# Replacements in a nanobody against Flavobacterium ParE

The target was the plasmid stabilization system protein ParE from Flavobacterium.

Target sequence: MRKLVLTTLARENLKDVFEFIEAEFGVNSRVKFANKVSKSLNLIVKNPELFPKSELNIRIHKCVITKQSTLYYTYTIKEIKVLSVFDTRQNPSKIKKFI

Starting nanobody, numbered sequentially along the chain: DVQLVESGGGLVQPGGSLRLSCAASGRTFSSYSYGWFRQAPGKEREFVVAINSYGLTIDAVSLEGRFTISRDNAKNTVYLQINSLRPEDTAVYYCASSDKDPFDRVGDEGEWDYWGQGTLVTVSS

Co-folded model of the target and the binder:
Amino acid sequence: MRKLVLTTLARENLKDVFEFIEAEFGVNSRVKFANKVSKSLNLIVKNPELFPKSELNIRIHKCVITKQSTLYYTYTIKEIKVLSVFDTRQNPSKIKKFI
Amino acid sequence: DVQLVESGGGLVQPGGSLRLSCAASGRTFSSYSYGWFRQAPGKEREFVVAINSYGLTIDAVSLEGRFTISRDNAKNTVYLQINSLRPEDTAVYYCASSDKDPFDRVGDEGEWDYWGQGTLVTVSS
């Protein structure tokens, strides 16, 4: 079974999105979003080829979690590596830093 | 500074269900991550499922989604729901916790700082 690894950047991205959702929509909405992220990660671990490759880099896959949030990952024989999470509601200047 | 006490283990029939509980004591239950591990006789302890402080969960793919973790911050309790029990699920089940987000290495036991004593689940054949 491949290990699931979140980079420091990916963990910071998720934290920022969780905090945004909780502040704007409350704790229940954050929990629902966290469950969607978890389901997506479990699908990726089961079949890392399930989601399409990114147009930006053919070695990177993208997983649409919600209309607003997309997760980017790569994988090897031994691991799944989550590289970043992008949310369209975040500051546009932060978007350039993650791509 | 965190004590974990598992309960709910016992003898069950194949195809049955069981819910394990992990009572956590300590000042900061809601900020901790929790996980379940298991050790079958003669085997190494293996990761089952984990939940972080935000409710994000990760489970072992080999378990086919039969194991669901949840947390109740009001009761300082973590649960493991086990469905469709099989004889190979016979093991001692351990609750573990971390004050960090261990999700970059969930299966690495060194990422988990506190461990319970375990509760035995026996699935008859």
């Amino acid at each position: 079974m491949r290990k699931l690894v979140l980079t420091t950047l990916a963990r910071e991205n998720l934290k920022d999105v969780f905090e945004f959702i909780e502040a704007e929509f409350g704790v229940n909405s954050r929990v629902k979003f966290a469950n969607k992220v978890s389901k997506s990660l479990n699908l990726i671990v089961k079949n890392p080829e399930l989601f399409p490759k990114s147009e930006l880099n053919i070695r990177i896959h993208k997983c649409v979690i919600t209309k607003q949030s997309t997760l980017y990952y790569t994988y090897t024989i031994k691991e799944i590596k989550v590289l970043s999470v992008f949310d369209t509601r975040q500051n546009p200047s932060k978007i350039k830093k993650f791509i | 500074d965190v004590q974990l006490v598992e309960s709910g283990g016992g003898l069950v029939q194949p195809g049955g269900s069981l819910r394990l509980s992990c009572a956590a004591s300590g000042r900061t239950f809601s900020s901790y991550s929790y996980g379940w591990f298991r050790q079958a006789p003669g085997k190494e302890r293996e990761f089952v499922v984990a939940i972080n402080s935000y409710g994000l969960t990760i489970d072992a793919v080999s378990l086919e989604g039969r194991f669901t973790i949840s947390r109740d911050n009001a009761k300082n309790t973590v649960y493991l729901q086990i469905n469709s029990l099989r004889p190979e699920d016979t093991a001692v089940y351990y609750c573990a916790s971390s004050d960090k987000d261990p999700f970059d290495r969930v299966g690495d036991e060194g990422e988990w700082d506190y461990w319970g004593q375990g509760t035995l689940v026996t699935v008859s054949s």

All structures and binding outcomes here were computed, and none was measured in an experiment.

## Mutant 1: S53D/L56H

Two CDR2 residues of the nanobody, Ser53 and Leu56, became aspartate and histidine. Neither had assignable contacts, because the starting design had no reliable placement on ParE. The predicted effect was negative. The mutant's placement was also uncertain, so contacts could not explain the result, and the starting design remained the parent.

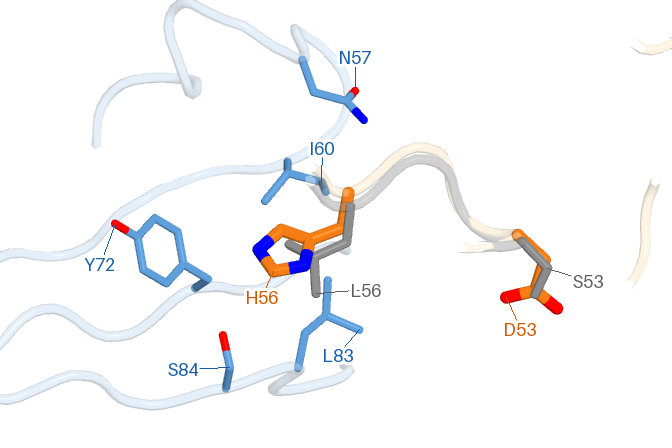
S53D/L56H near target Asn57, Ile60 and Tyr72, with the old binder laid onto the new pose (old side chains gray, new ones orange, target residues blue). Here and below, any dashes link polar atoms that lie close in one sampled model; the text counts only contacts that most of the models share.

## Mutant 2: L56Q/I58L/D59Y

These CDR2 replacements made Leu56 polar, shifted the branching of Ile58 and exchanged acidic Asp59 for an aromatic residue. None of the three had a defined partner. The calculation disfavored the combination. Again no dependable complex emerged to suggest why, and the parent was kept.

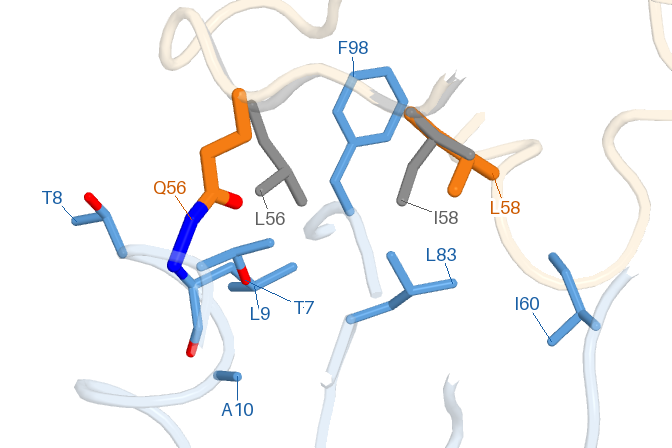
L56Q and I58L near target Thr7, Leu9 and Leu83, with the old binder laid onto the new pose.

## Mutant 3: F103E

In CDR3, Phe103, which had no established contacts, became glutamate. The modelled interaction got stronger, and this mutant became the parent.

The nanobody now took up a defined position, with Glu103 lying against target Arg11 and forming a salt bridge to it. Giving that arginine an acidic partner probably helped locate the loop.

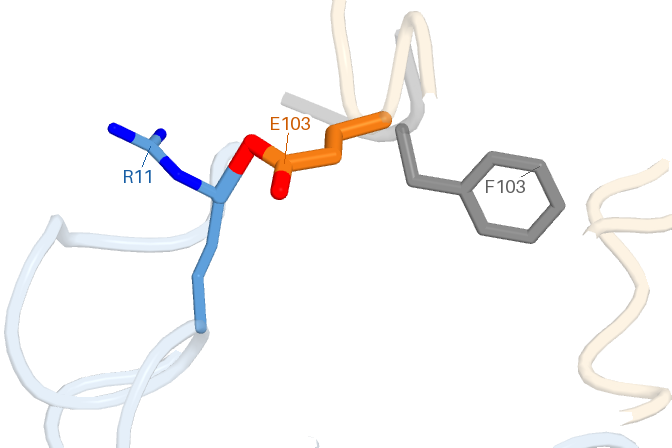
F103E beside target Arg11.

## Mutant 4: Y54R/L56M

Arginine replaced Tyr54 and methionine replaced Leu56 in CDR2. Tyr54 had rested against target Lys15, Phe18, Glu19 and Arg30, with a hydrogen bond to Glu19 and a backbone hydrogen bond to Arg30. Leu56 had contacted Phe18, Val37 and Ser38 on the target's helices.

The result was a large predicted loss, and the parent stayed. No reliable complex remained. Arginine may have been repelled by target Lys15 and Arg30, though its effect could not be separated from the methionine's.

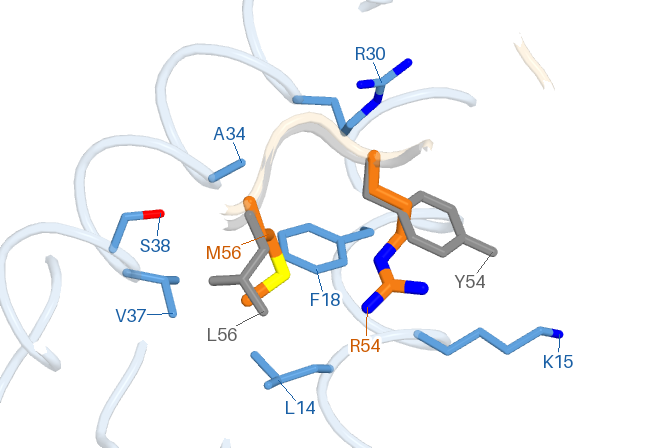
Y54R/L56M laid onto the parent's pose, among target Lys15, Phe18, Arg30 and Val37.

## Mutant 5: R105Y

Tyrosine replaced CDR3 Arg105, whose positive charge had sat close to that of target Arg11. This was computed to be strongly unfavorable and was not kept. The nanobody lost its defined position. Removing a repulsion would ordinarily help, so the contacts did not explain this outcome.

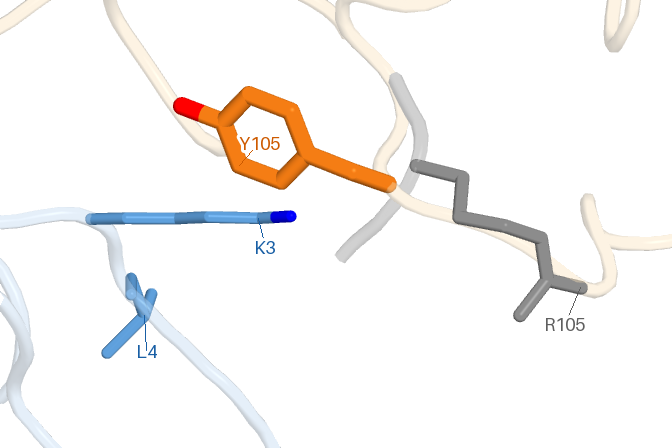
R105Y laid onto the parent's pose, near target Lys3 and Leu4.

## Mutant 6: L56F/I58F/D104F

Phenylalanine went into two CDR2 positions and one in CDR3. Leu56 had lain against target Phe18, Val37 and Ser38, Ile58 had grazed target Leu4, and Asp104 had leaned on target Val5.

The modelled interaction got much weaker, leaving the parent unchanged. The mutant could not be placed with confidence. The rings may have crowded the interface, but no single replacement could be blamed.

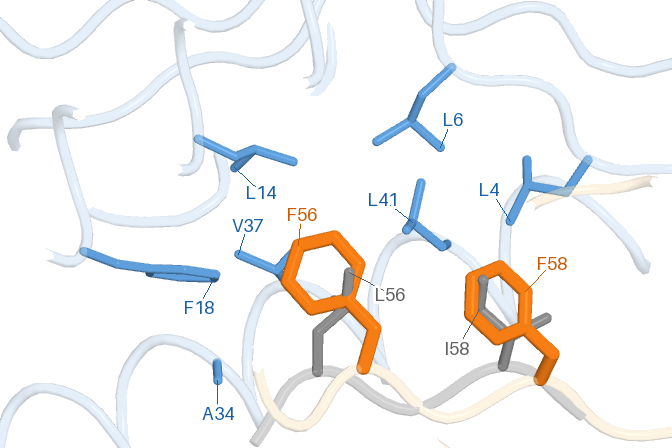
L56F and I58F among target Leu4, Phe18, Val37 and Leu41.

## Mutant 7: Y54F

This replacement removed only the hydroxyl of Tyr54, the CDR2 residue that sat among target Lys15, Phe18 and Arg30 and hydrogen-bonded to Glu19. The predicted effect was strongly negative, so tyrosine stayed. Although the ring was preserved, the complex became uncertain, suggesting that the bond from hydroxyl to carboxylate was an important anchor.

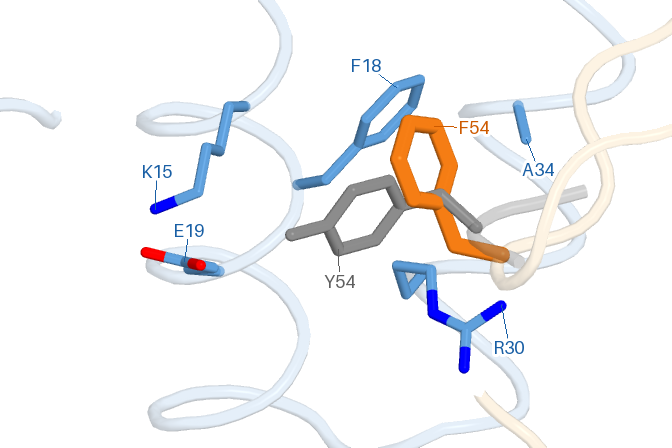
Y54F laid onto the parent's pose, with target Lys15, Phe18, Glu19 and Arg30.

## Mutant 8: S53G/D104G/R105Y

Glycines replaced Ser53 in CDR2 and Asp104 in CDR3, and Arg105 became tyrosine. Ser53 had brushed target Arg30, Asp104 had contacted target Val5, and Arg105 had been near target Arg11. The calculation favored this set, which became the parent.

Gly53 still brushed Arg30, Gly104 had no consistent partner, and Tyr105 rested on Lys3 in a target strand. The nanobody's Glu103 lost its packing and salt bridge with Arg11. Since R105Y alone had been strongly disfavored, one or both glycines probably let the loops adjust around the tyrosine.

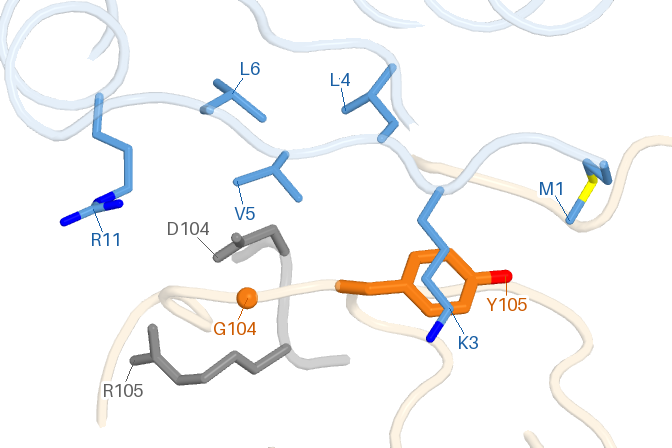
D104G and R105Y alongside target Lys3, Val5, Leu6 and Arg11.

## Mutant 9: G55W/I58H/E103Y

Gly55 became tryptophan and Ile58 histidine in CDR2, while Glu103 became tyrosine in CDR3. Gly55 had skimmed target Arg30, Ala34, Asn35 and Ser38. Ile58 had pressed against target Leu4, and Glu103 had only light contact with target Leu6 and Arg11.

A large predicted loss followed, and the set was dropped. No trustworthy arrangement was found. Tryptophan plausibly lacked room so close to the target helix, although either of the other replacements could have contributed.

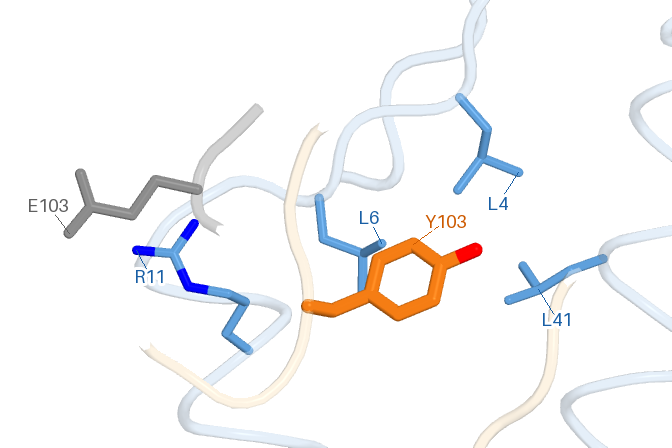
E103Y laid onto the parent's pose, near target Leu4, Leu6 and Arg11.

## Mutant 10: L56R

Arginine took the place of CDR2 Leu56, which had touched target Phe18, Val37 and Ser38. The calculation strongly disfavored it, and leucine was retained. The nanobody no longer settled into a clear position, likely because a long, charged side chain suited this mostly nonpolar patch poorly.

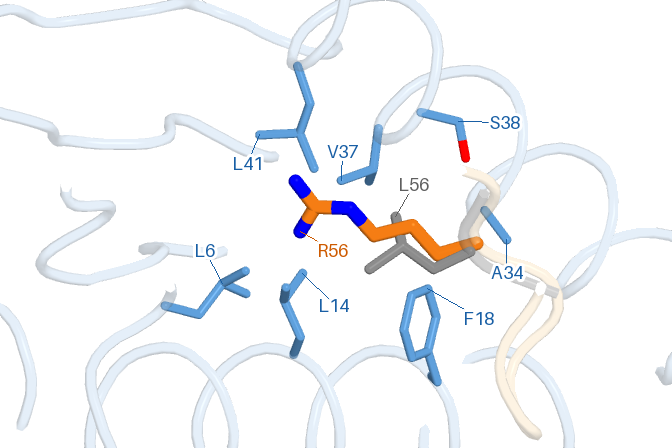
L56R laid onto the parent's pose, among target Phe18, Val37, Ser38 and Leu41.

## Mutant 11: Y54D/L56S

Aspartate replaced Tyr54, the hydrogen-bond partner of target Glu19, and serine replaced Leu56. Both old CDR2 side chains had contacted target Phe18. The pair was computed to be highly unfavorable, so the parent stood. The interface became undefined. The short polar residues probably gave up nonpolar packing, and aspartate may also have been repelled by Glu19.

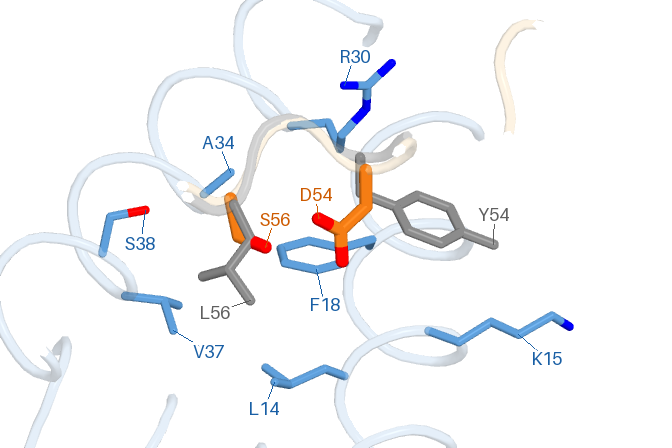
Y54D/L56S laid onto the parent's pose, with target Lys15, Phe18, Arg30 and Val37.

## Mutant 12: Y54F

Phenylalanine again replaced Tyr54, now in the parent with two added glycines. The tyrosine had kept its contacts with target Lys15, Phe18, Glu19 and Arg30. The modelled interaction became far weaker, and the replacement was discarded. Losing a reliable complex in this background too strengthened the inference that the hydroxyl's bond to Glu19 mattered.

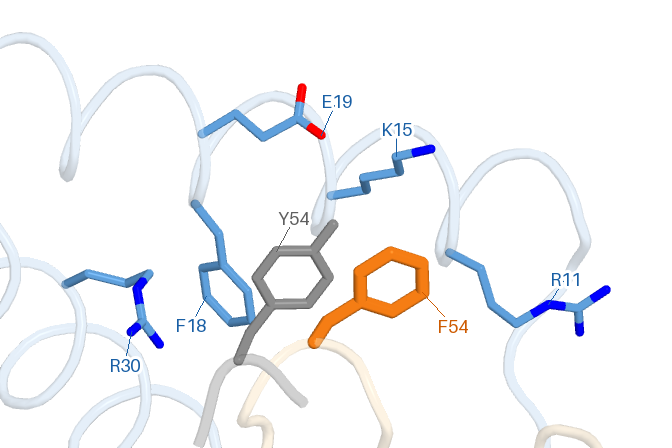
Y54F among target Lys15, Phe18, Glu19 and Arg30.

## Mutant 13: L56F

Here Leu56 alone became phenylalanine, at its site against target Phe18, Val37 and Ser38. The predicted effect was sharply negative, and leucine stayed. The mutant had no dependable placement. Nonpolar character was apparently not enough: the site seemed to prefer leucine's smaller, branched shape to a flat ring.

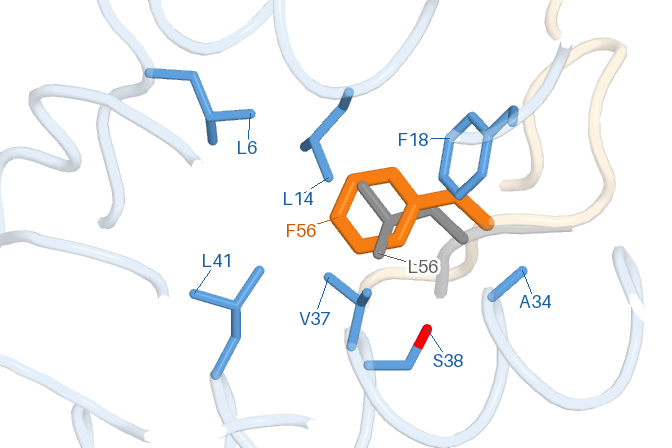
L56F among target Leu14, Phe18, Val37 and Ser38.

## Mutant 14: Y105R

CDR3 Tyr105, which had rested on target Lys3, reverted to arginine. This produced a large predicted loss and was not carried forward. The binding arrangement became uncertain. With the glycines present, tyrosine's packing probably helped hold the loop, whereas arginine returned positive charge to a region containing target Lys3 and Arg11. The preference at position 105 thus depended on its background.

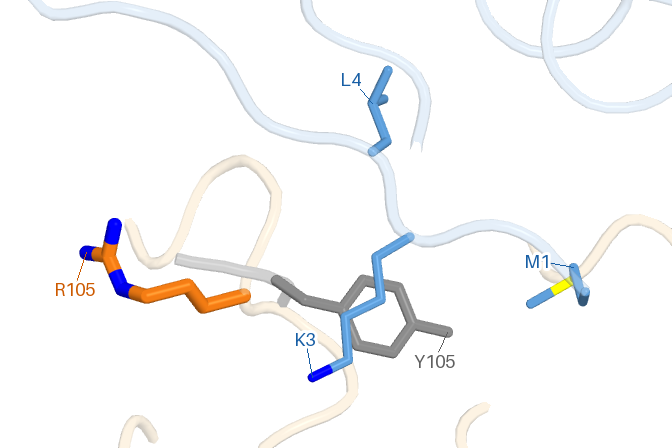
Y105R near target Met1, Lys3 and Leu4.

## Mutant 15: D59E/E103F

CDR2 Asp59, which had hydrogen-bonded to target Asn42, was lengthened to glutamate. CDR3 Glu103, in only glancing contact with target Leu6 and Arg11, returned to phenylalanine. The pair was computed to be strongly favorable and gave the new parent.

The new side chains touched little: Glu59 grazed Asn42, and Phe103 grazed Leu6 and Arg11. Elsewhere, however, nanobody Asp101 gained a salt bridge with target Arg11, and Gly104 formed a backbone-to-backbone hydrogen bond with target Leu6. The gain may therefore have come from CDR3 settling differently, though neither replacement could be credited alone. Glu103, useful earlier, had already lost its salt bridge and had perhaps become dispensable.

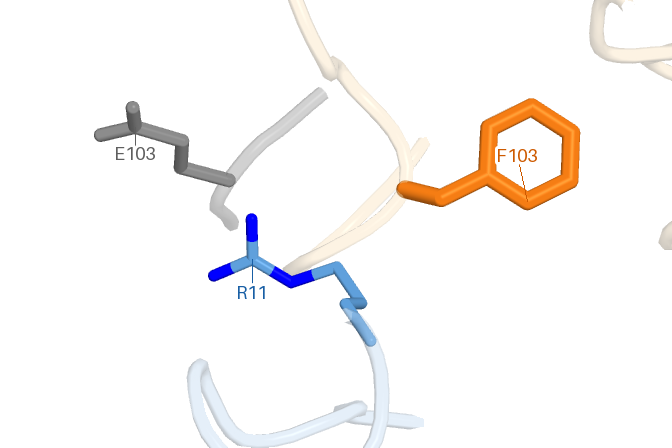
E103F beside target Arg11, with the old binder laid onto the new pose.

## Mutant 16: G104M

Methionine replaced CDR3 Gly104, whose backbone had bonded to that of target Leu6. The calculation heavily disfavored the change, so glycine remained. No well-defined complex survived. A side chain here may have obstructed the approach to the target strand or ruled out a backbone shape accessible to glycine.

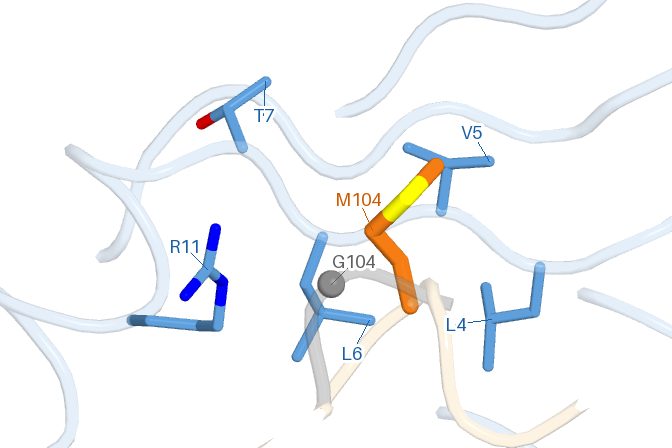
G104M laid onto the parent's pose, alongside target Val5, Leu6 and Thr7.

## Mutant 17: D101T

CDR3 Asp101, the salt-bridge partner of target Arg11, became neutral threonine. The modelled interaction got much weaker, and the parent was retained.

Thr101 made only slight contact with Arg11, and the bond between Gly104 and target Leu6 disappeared. Nanobody Leu56 and Ile58 gained packing against target Leu41, but Leu56 lost it with target Phe18, as did framework Val61 with target Met1. The salt bridge seemed to help align the whole interface.

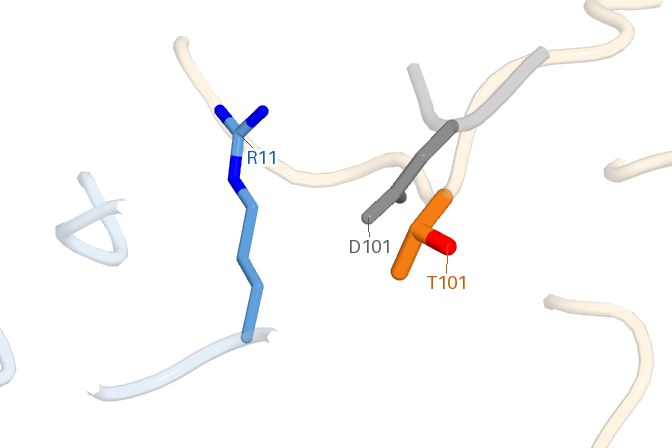
D101T beside target Arg11.

## The resulting design: S53G/D59E/D104G/R105Y

Mutant 15 was the best design overall, with a large predicted gain over the start and a confidently modelled interface. Position 103 ended as its original phenylalanine.

Final sequence: DVQLVESGGGLVQPGGSLRLSCAASGRTFSSYSYGWFRQAPGKEREFVVAINGYGLTIEAVSLEGRFTISRDNAKNTVYLQINSLRPEDTAVYYCASSDKDPFGYVGDEGEWDYWGQGTLVTVSS

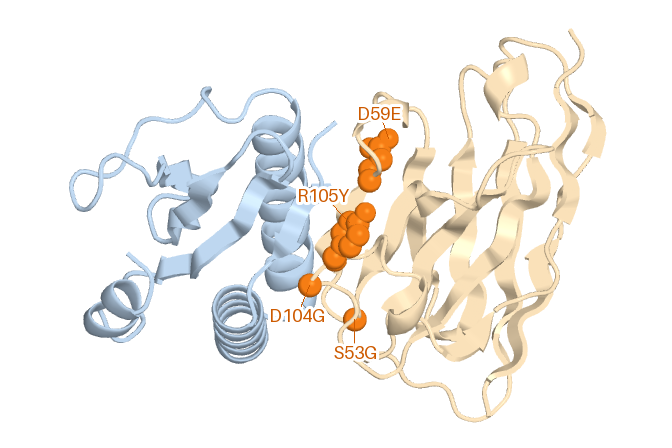
The whole final complex, with ParE pale blue, the nanobody pale orange and side chains differing from the start as orange spheres.

## What the predictions favored against ParE

Against the target's helices, the predictions favored tyrosine at nanobody position 54, with its ring against target Phe18 and its hydroxyl available to Glu19, and leucine at 56, fitting against target Phe18, Val37 and Ser38. In support, Thr57 hydrogen-bonded to target Ser38, Ile58 contacted target Leu4, and framework Val61 met target Met1 and Val45, though none of these three was varied alone.

In CDR3, the calculations favored an acidic partner for target Arg11, finally supplied by Asp101. They also preferred glycine at 104, bonded through its backbone to target Leu6, and tyrosine at 105 against target Lys3, the latter only once Gly53 and Gly104 were present. Glu59 and Phe103 were favored as a pair despite their light contacts.

The predictions argued against removing the hydroxyl at 54, putting arginine or phenylalanine at 56, neutralizing 101 or adding bulk at 104. At 103 and 105 the computed preference shifted with accompanying replacements, so a result from one parent did not necessarily carry over to the next.